Engineer: The target is the small ribosomal subunit protein bS6 from Alphaproteobacteria.

Target sequence: MPLYESVIICRQDITKNQLDNIISEFKNLIENENGKILTEEYWGLKNLAYEISKNKKAHYSFIVLETLPEKIDEYERKLRLHEDIIRFMTVRIKSFDGKQSIMIDSNNNEVN

Starting minibinder: GPSFLRFLSELLFEKNREAAASLFRRRFRERLEEAKASGDPEEVEEVKRNFRRIYDFAFPPLVDAGLTFEEFIALD

Predicted structure:
């Protein structure tokens, strides 16, 4: 089954709890269709280099997922309709090595 | 190969838009040369397609001004 990278960029005014609910909704879409979530990374609430839909900051979430190509069309259609998602991109990849990104906010001084 | 979406994020987090443009052109040239060296013309087209998508996403003011991907990469 093909692998994909997905970035989901949400408007700045939502809370982390609202963001978690949004991401869970899209993870469930994939898992309910026999897809698999290989990793999930939150990159933080970041300053944008340019304003997007009147946002100067945005929440960045990154997912590596495994699903059928035809399921990506429905996944992206639902992303486009979501009012809190201001940008997204999905790219097919050949392999996933399991390494976490240095972009993860929580990695530097984790006490857990 | 290197993640296109992590590269996209490097462009989006870079406030110096001239530096972002330079990074984009350098990375495109590097990936294009790697693809050409592989001998697979389909890899070359994939690199072009993915970088076109990243350009449209990361440089909206230029896209809105009518600067095409092809024009953008031709600038030095």
């Amino acid at each position: 089954m093909p692998l994909y990278e997905s970035v989901i960029i949400c408007r700045q005014d939502i809370t982390k709890n609202q963001l978690d609910n949004i991401i869970s909704e899209f993870k469930n879409l994939i898992e309910n269709e026999n897809g698999k979530i290989l990793t999930e990374e939150y990159w933080g609430l970041k300053n944008l280099a340019y304003e997007i839909s009147k946002n100067k900051k945005a929440h960045y979430s990154f997912i590596v997922l495994e699903t059928l190509p035809e399921k990506i069309d429905e996944y992206e259609r639902k992303l486009r309709l979501h009012e809190d998602i201001i940008r997204f991109m999905t790219v097919r990849i050949k392999s996933f090595d399991g390494k976490q990104s240095i972009m993860i906010d929580s990695n530097n001084n984790e006490v857990n | 190969g290197p993640s296109f979406l992590r590269f996209l994020s490097e462009l989006l987090f870079e406030k110096n838009r001239e530096a972002a443009a330079s990074l984009f052109r350098r990375r495109f040239r590097e990936r294009l040369e790697e693809a050409k060296a592989s001998g697979d013309p389909e890899e070359v087209e994939e690199v072009k397609r993915n970088f076109r998508r990243i350009y449209d996403f990361a440089f909206p003011p230029l896209v809105d001004a009518g600067l095409t991907f092809e024009e953008f990469i031709a600038l030095d």

Analyst: Every structure and outcome here is a computed prediction, and no binding has been measured.

Engineer: What does F4Y do, in the binder's first helix?

Analyst: It is predicted to be helpful. F4 only grazes the target's E5 and V91, whereas Y4 rests against V91 and hydrogen-bonds to E5 through its backbone. The ring probably sits better on this strand surface, though nothing points to a bond from the new hydroxyl. This design becomes the reference.

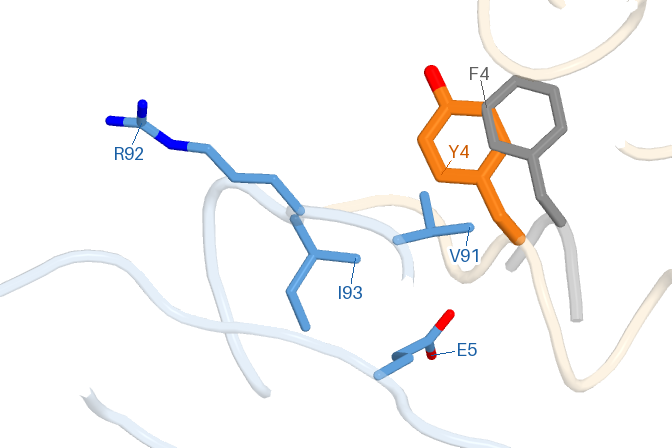
F4Y near the target's E5, V91, R92 and I93, with the old side chain in gray, the new one in orange and target residues in blue. Throughout, dashed lines are the polar contacts of just the one model drawn; the text goes by what most predictions agree on, which may be fewer bonds.

Engineer: And N50S, in helix 3?

Analyst: The predicted effect is strongly negative. The binder's N50 lightly touches the target's V91 and R92, and the shorter serine keeps only the touch on V91. So small a change doesn't explain so large a penalty.

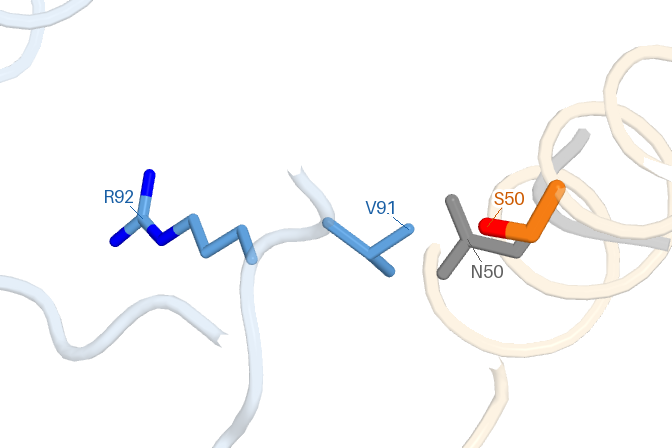
N50S beside the target's V91 and R92.

Engineer: What about G1M/D56N/F57Y?

Analyst: Together they are computed to be very unfavorable. At the N-terminus, M1 loses glycine's backbone hydrogen bond to the target's S95. In helix 3, N56 gives up a faint contact with R87, while Y57 stays against R87, F88 and M89 but leaves I9. The binder's R6 also loses its salt bridge to E41. No single edit can be blamed.

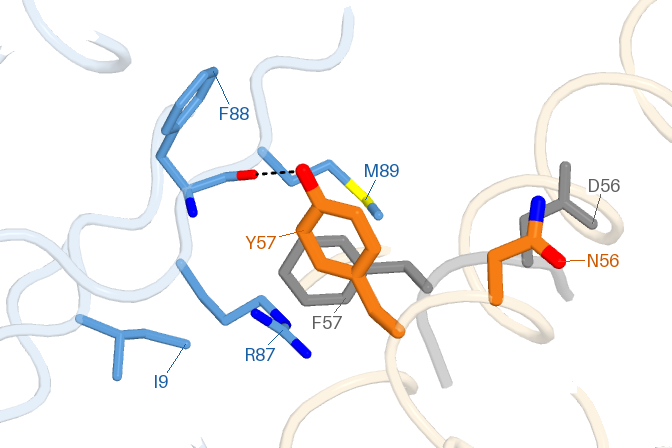
F57Y and D56N with the target's I9, R87, F88 and M89.

Engineer: How does L12Y/R17A/P60W fare?

Analyst: It is expected to hurt badly. In helix 1, L12 lies against the target's Y60, and tyrosine adds I9, L48, I52 and a backbone hydrogen bond with A49. The binder's position 17, in helix 2, moves from the target's A49 to Y50, and position 60, in helix 4, from Y50 to R87. The contacts don't explain the loss, and the wider reach of Y12 doesn't rescue the combination.

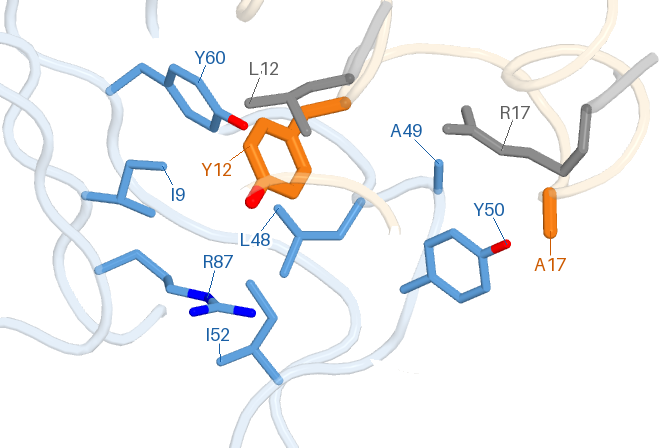
L12Y and R17A with target residues including L48, A49, Y50 and Y60.

Engineer: What does G1R do by itself?

Analyst: It is predicted to be harmful. As with methionine, the backbone hydrogen bond to the target's S95 disappears, and the side chain finds no lasting partner. Glycine's flexibility may be what lets the chain end reach that loop.

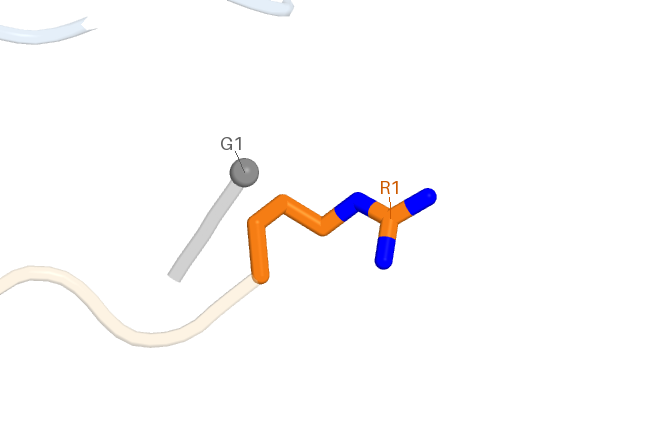
G1R with the old binder laid onto the new pose and no target residue close enough to draw.

Engineer: And S9R, in helix 1?

Analyst: That is expected to enhance affinity, and it becomes the reference. Both residues contact the target's W43, while the binder's F13 loses M103. Arginine can lay its long chain and positive charge against a tryptophan ring, which may suit this spot, but no new partner appears to account for the gain.

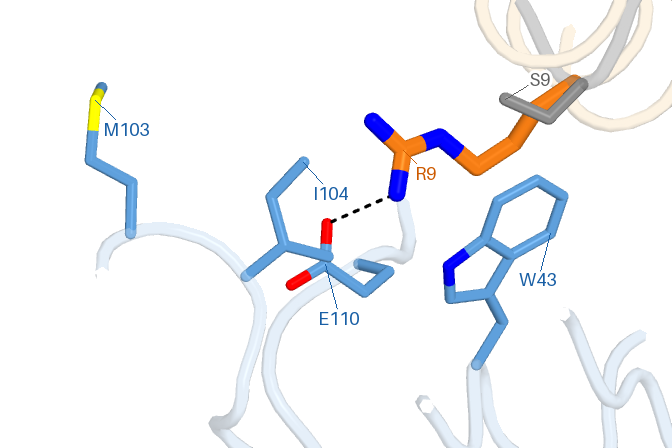
S9R with the target's W43, M103, I104 and E110.

Engineer: What happens with S3D/L5P/L8G?

Analyst: It is expected to reduce affinity sharply. In the N-terminal loop, S3 hydrogen-bonds to the target's E5, whereas D3 barely reaches it and carries the same charge. P5 keeps some of leucine's partners but loses S6, M89 and V91, and G8 leaves M89 too. Proline and glycine can also destabilize a helix, so any of these edits could contribute.

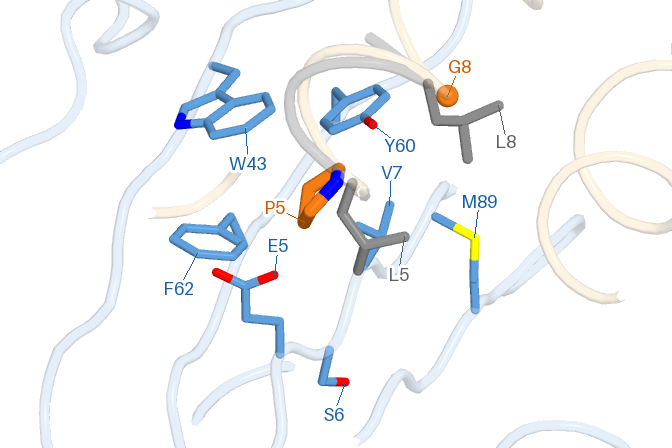
L5P and L8G with target residues including E5, V7, F62 and M89.

Engineer: What about R53K, in helix 3?

Analyst: It is predicted to be harmless, with no clear gain, so the reference stays. Lysine keeps the hydrogen bond to the backbone of the target's T90 and leans on V91 instead of M89. Either long, positive side chain seems able to serve here.

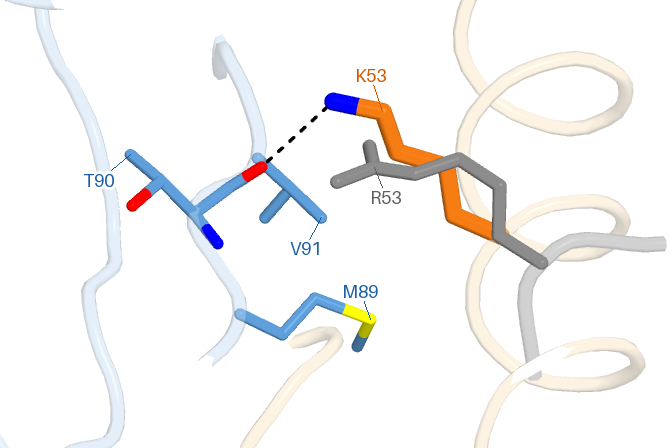
R53K beside the target's M89, T90 and V91.

Engineer: What does F57N do?

Analyst: It is computed to be unfavorable. F57 covers the target's I9, R87, F88 and M89, and its backbone hydrogen-bonds to R87. Asparagine retains only F88 and M89, and the binder repositions, with its L5 leaving the target's E5, S6 and V7. A small polar group probably cannot fill this largely hydrophobic patch.

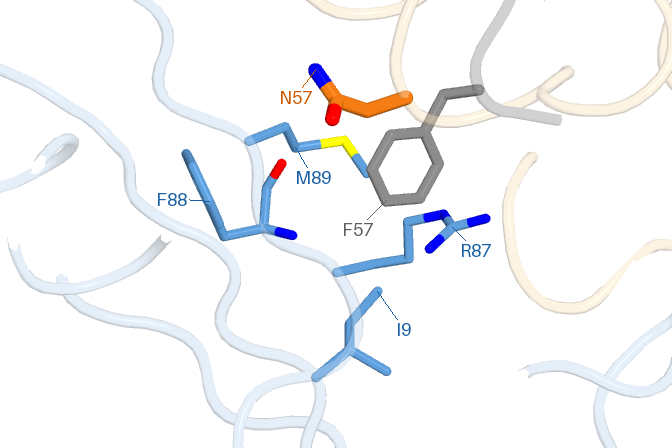
F57N against the target's I9, R87, F88 and M89.

Engineer: And S3G?

Analyst: The predicted effect is negative. Without serine's hydroxyl, the hydrogen bond to the target's E5 fades to a light touch. The backbones of the binder's Y4 and L5 bond to E5, but apparently that doesn't compensate.

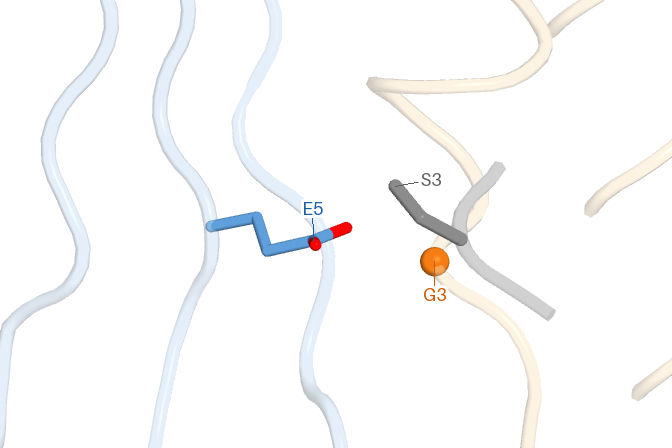
S3G next to the target's E5.

Engineer: How does F57D fare?

Analyst: It is predicted to be very harmful. No reliable binding arrangement emerges, so there are no new contacts to interpret. The likely problem is replacing the ring over the target's I9, F88 and M89 with a short, charged group that is costly to bury.

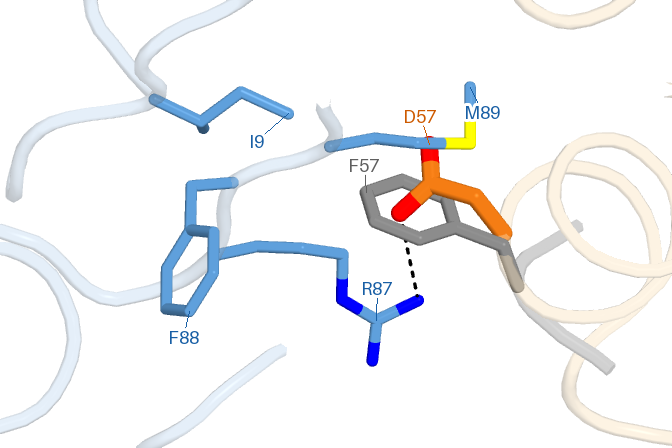
F57D with the target's I9, R87, F88 and M89.

Engineer: What about N50W?

Analyst: It is expected to hurt a great deal. Tryptophan makes fuller contact with the target's V91, but the binder's R53 loses both M89 and its hydrogen bond to T90. The bulky ring may displace that neighbor. Since serine also fares poorly, the position seems to need a particular size and shape.

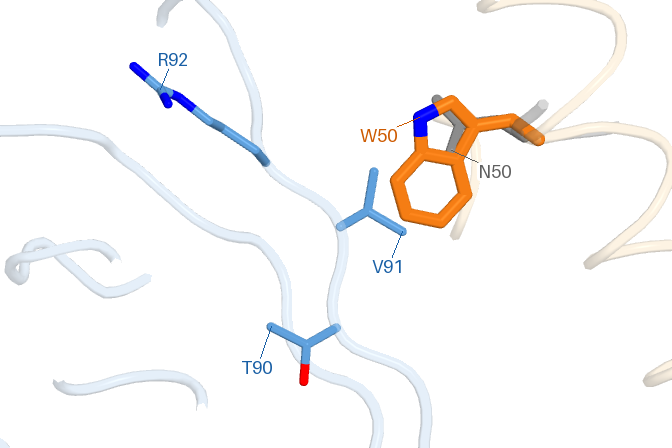
N50W near the target's T90, V91 and R92.

Engineer: And P61R, in helix 4?

Analyst: It is computed to be neutral and is not carried forward. Proline and arginine both rest against the target's Y50. Elsewhere the binder gains backbone hydrogen bonds near its N-terminus, while its L8 loses M89. This loop contact appears to tolerate quite different side chains.

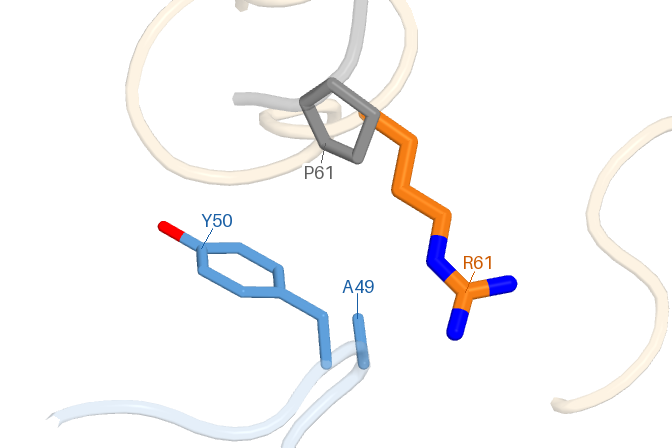
P61R beside the target's A49 and Y50.

Engineer: What comes of S3A/K15L/E46M?

Analyst: The predicted effect is large and negative. A3 cannot make serine's hydrogen bond to the target's E5. The binder's loop residue 15 loses a faint contact with N47, and in helix 3, M46 drops glutamate's salt bridge to K94. The binder also sits differently. Losing these polar links is a plausible cause, though the edits can't be separated.

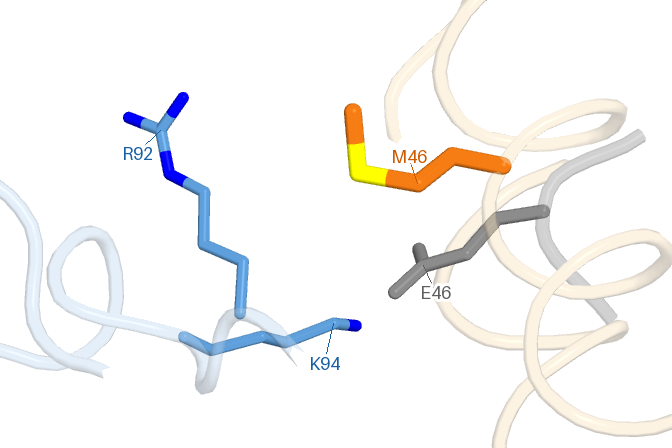
E46M near the target's R92 and K94.

Engineer: And K15M/R53Y/F59Y?

Analyst: That is computed to be highly unfavorable. M15 loses the light touch on the target's N47, and loop position 59 makes no lasting contact either way. Y53 lies against M89 and V91 but lacks the hydrogen bond to T90 that arginine and lysine both make. That may matter, although the binder's L8 and R17 also lose their contacts with M89 and A49, respectively.

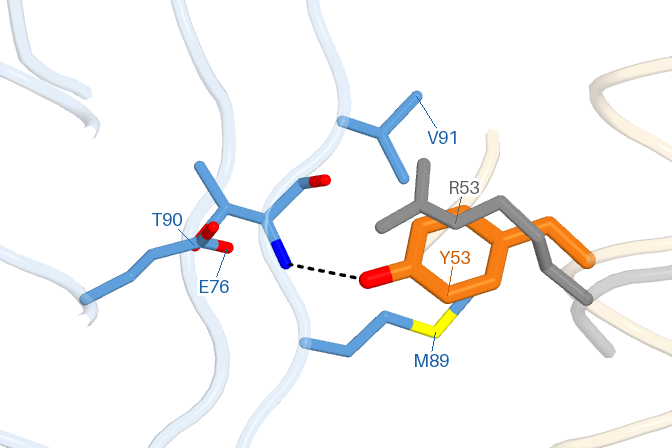
R53Y with the target's E76, M89, T90 and V91.

Engineer: What does F57E do?

Analyst: It is expected to reduce affinity greatly. Glutamate forms a salt bridge with the target's R87 and still meets M89, but gives up I9 and F88. The binder's L8 and P61 lose contacts too. Taken with asparagine and aspartate, this suggests that hydrophobic coverage matters more here than pairing with the nearby charge.

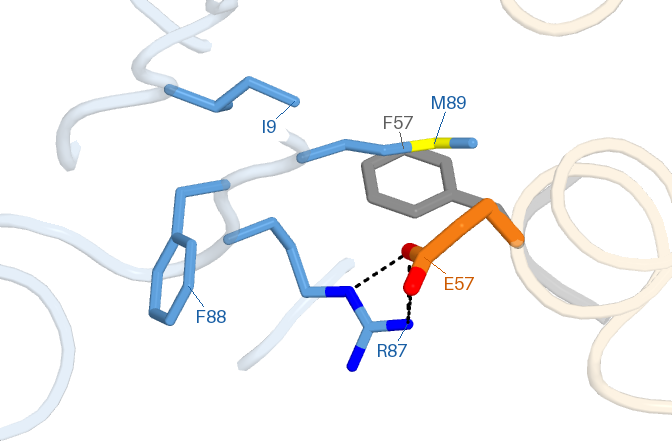
F57E with the target's I9, R87, F88 and M89.

Engineer: What about L5R/R53K/V63N?

Analyst: The set is expected to help, and it becomes the reference. L5 lay across the target's E5, S6, V7, F62, M89 and V91. With the binder repositioned, R5 keeps F62, hydrogen-bonds to S101 and takes over the salt bridge to E41 from the binder's R6. K53 keeps the bond to T90, and position 63, in helix 4, has no stable target contact before or after. R53K alone was neutral, so R5 is a plausible source of the gain, but it is never tested alone.

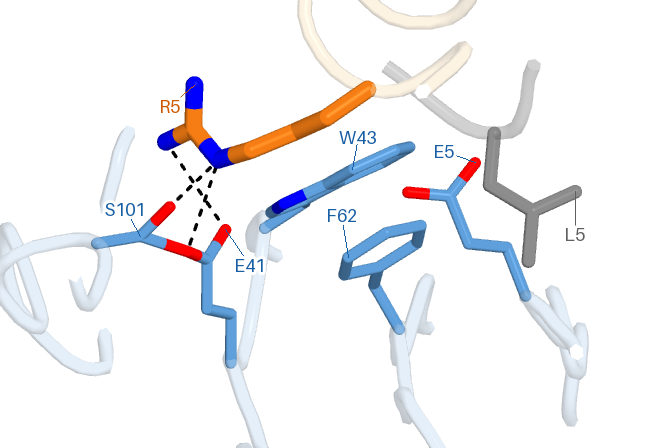
L5R with the target's E5, E41, W43, F62 and S101, the old binder laid onto the new pose.

Engineer: How does Y4L/R17V/N50D fare?

Analyst: It is predicted to be strongly harmful. L4 still meets the target's E5 and V91 but loses I93 and the backbone hydrogen bond to E5. V17 no longer reaches A49. D50 stays against V91 but lacks the hydrogen bond that N50 makes to the R92 backbone in this reference, perhaps because aspartate has no side-chain donor. The binder also moves, and the blame can't be divided.

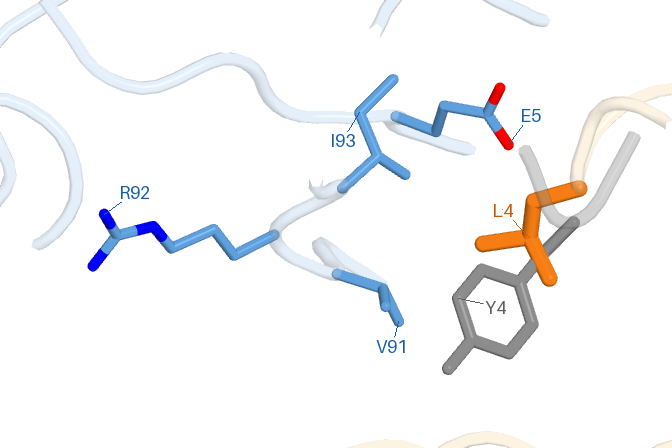
Y4L with the target's E5, V91, R92 and I93.

Engineer: Which design is best overall?

Analyst: The one carrying F4Y/L5R/S9R/R53K/V63N. It is computed to be far more favorable than the start, with a confidently predicted interface.

Final sequence: GPSYRRFLRELLFEKNREAAASLFRRRFRERLEEAKASGDPEEVEEVKRNFRKIYDFAFPPLNDAGLTFEEFIALD

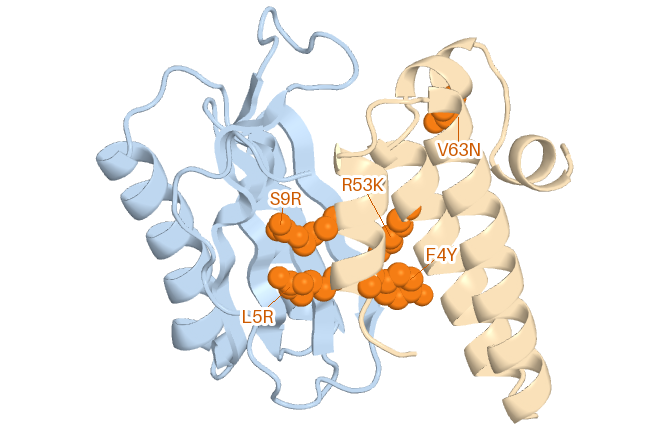
The final complex, with the target in pale blue, the binder in pale orange and side chains that differ from the start as orange spheres.

Engineer: So what does this target want from a binder?

Analyst: The predictions favor hydrophobic coverage of its strands, bordered by well-placed polar bonds. The clearest preference is for phenylalanine at binder position 57, over the target's V7, I9 and R87 to M89. Tyrosine suits position 4, against V91 and I93. The binder's L8, L12, F13 and I54 cover the target's W43, Y60 and M89, while its P60 and P61 meet Y50.

Among the polar positions, the predictions favor arginine at 9 by the target's W43, and probably at 5 by E41. They also favor serine at 3 for E5, asparagine at 50 near the R92 backbone, arginine or lysine at 53 for the T90 backbone, and flexible glycine at 1.

They disfavor polar or acidic replacements for F57, shrinking or enlarging N50, and removing the S3 hydroxyl. Proline and glycine in helix 1 are suspect, though only tried together. A new salt bridge or added bulk is not expected to help when it costs the contacts that already hold the interface.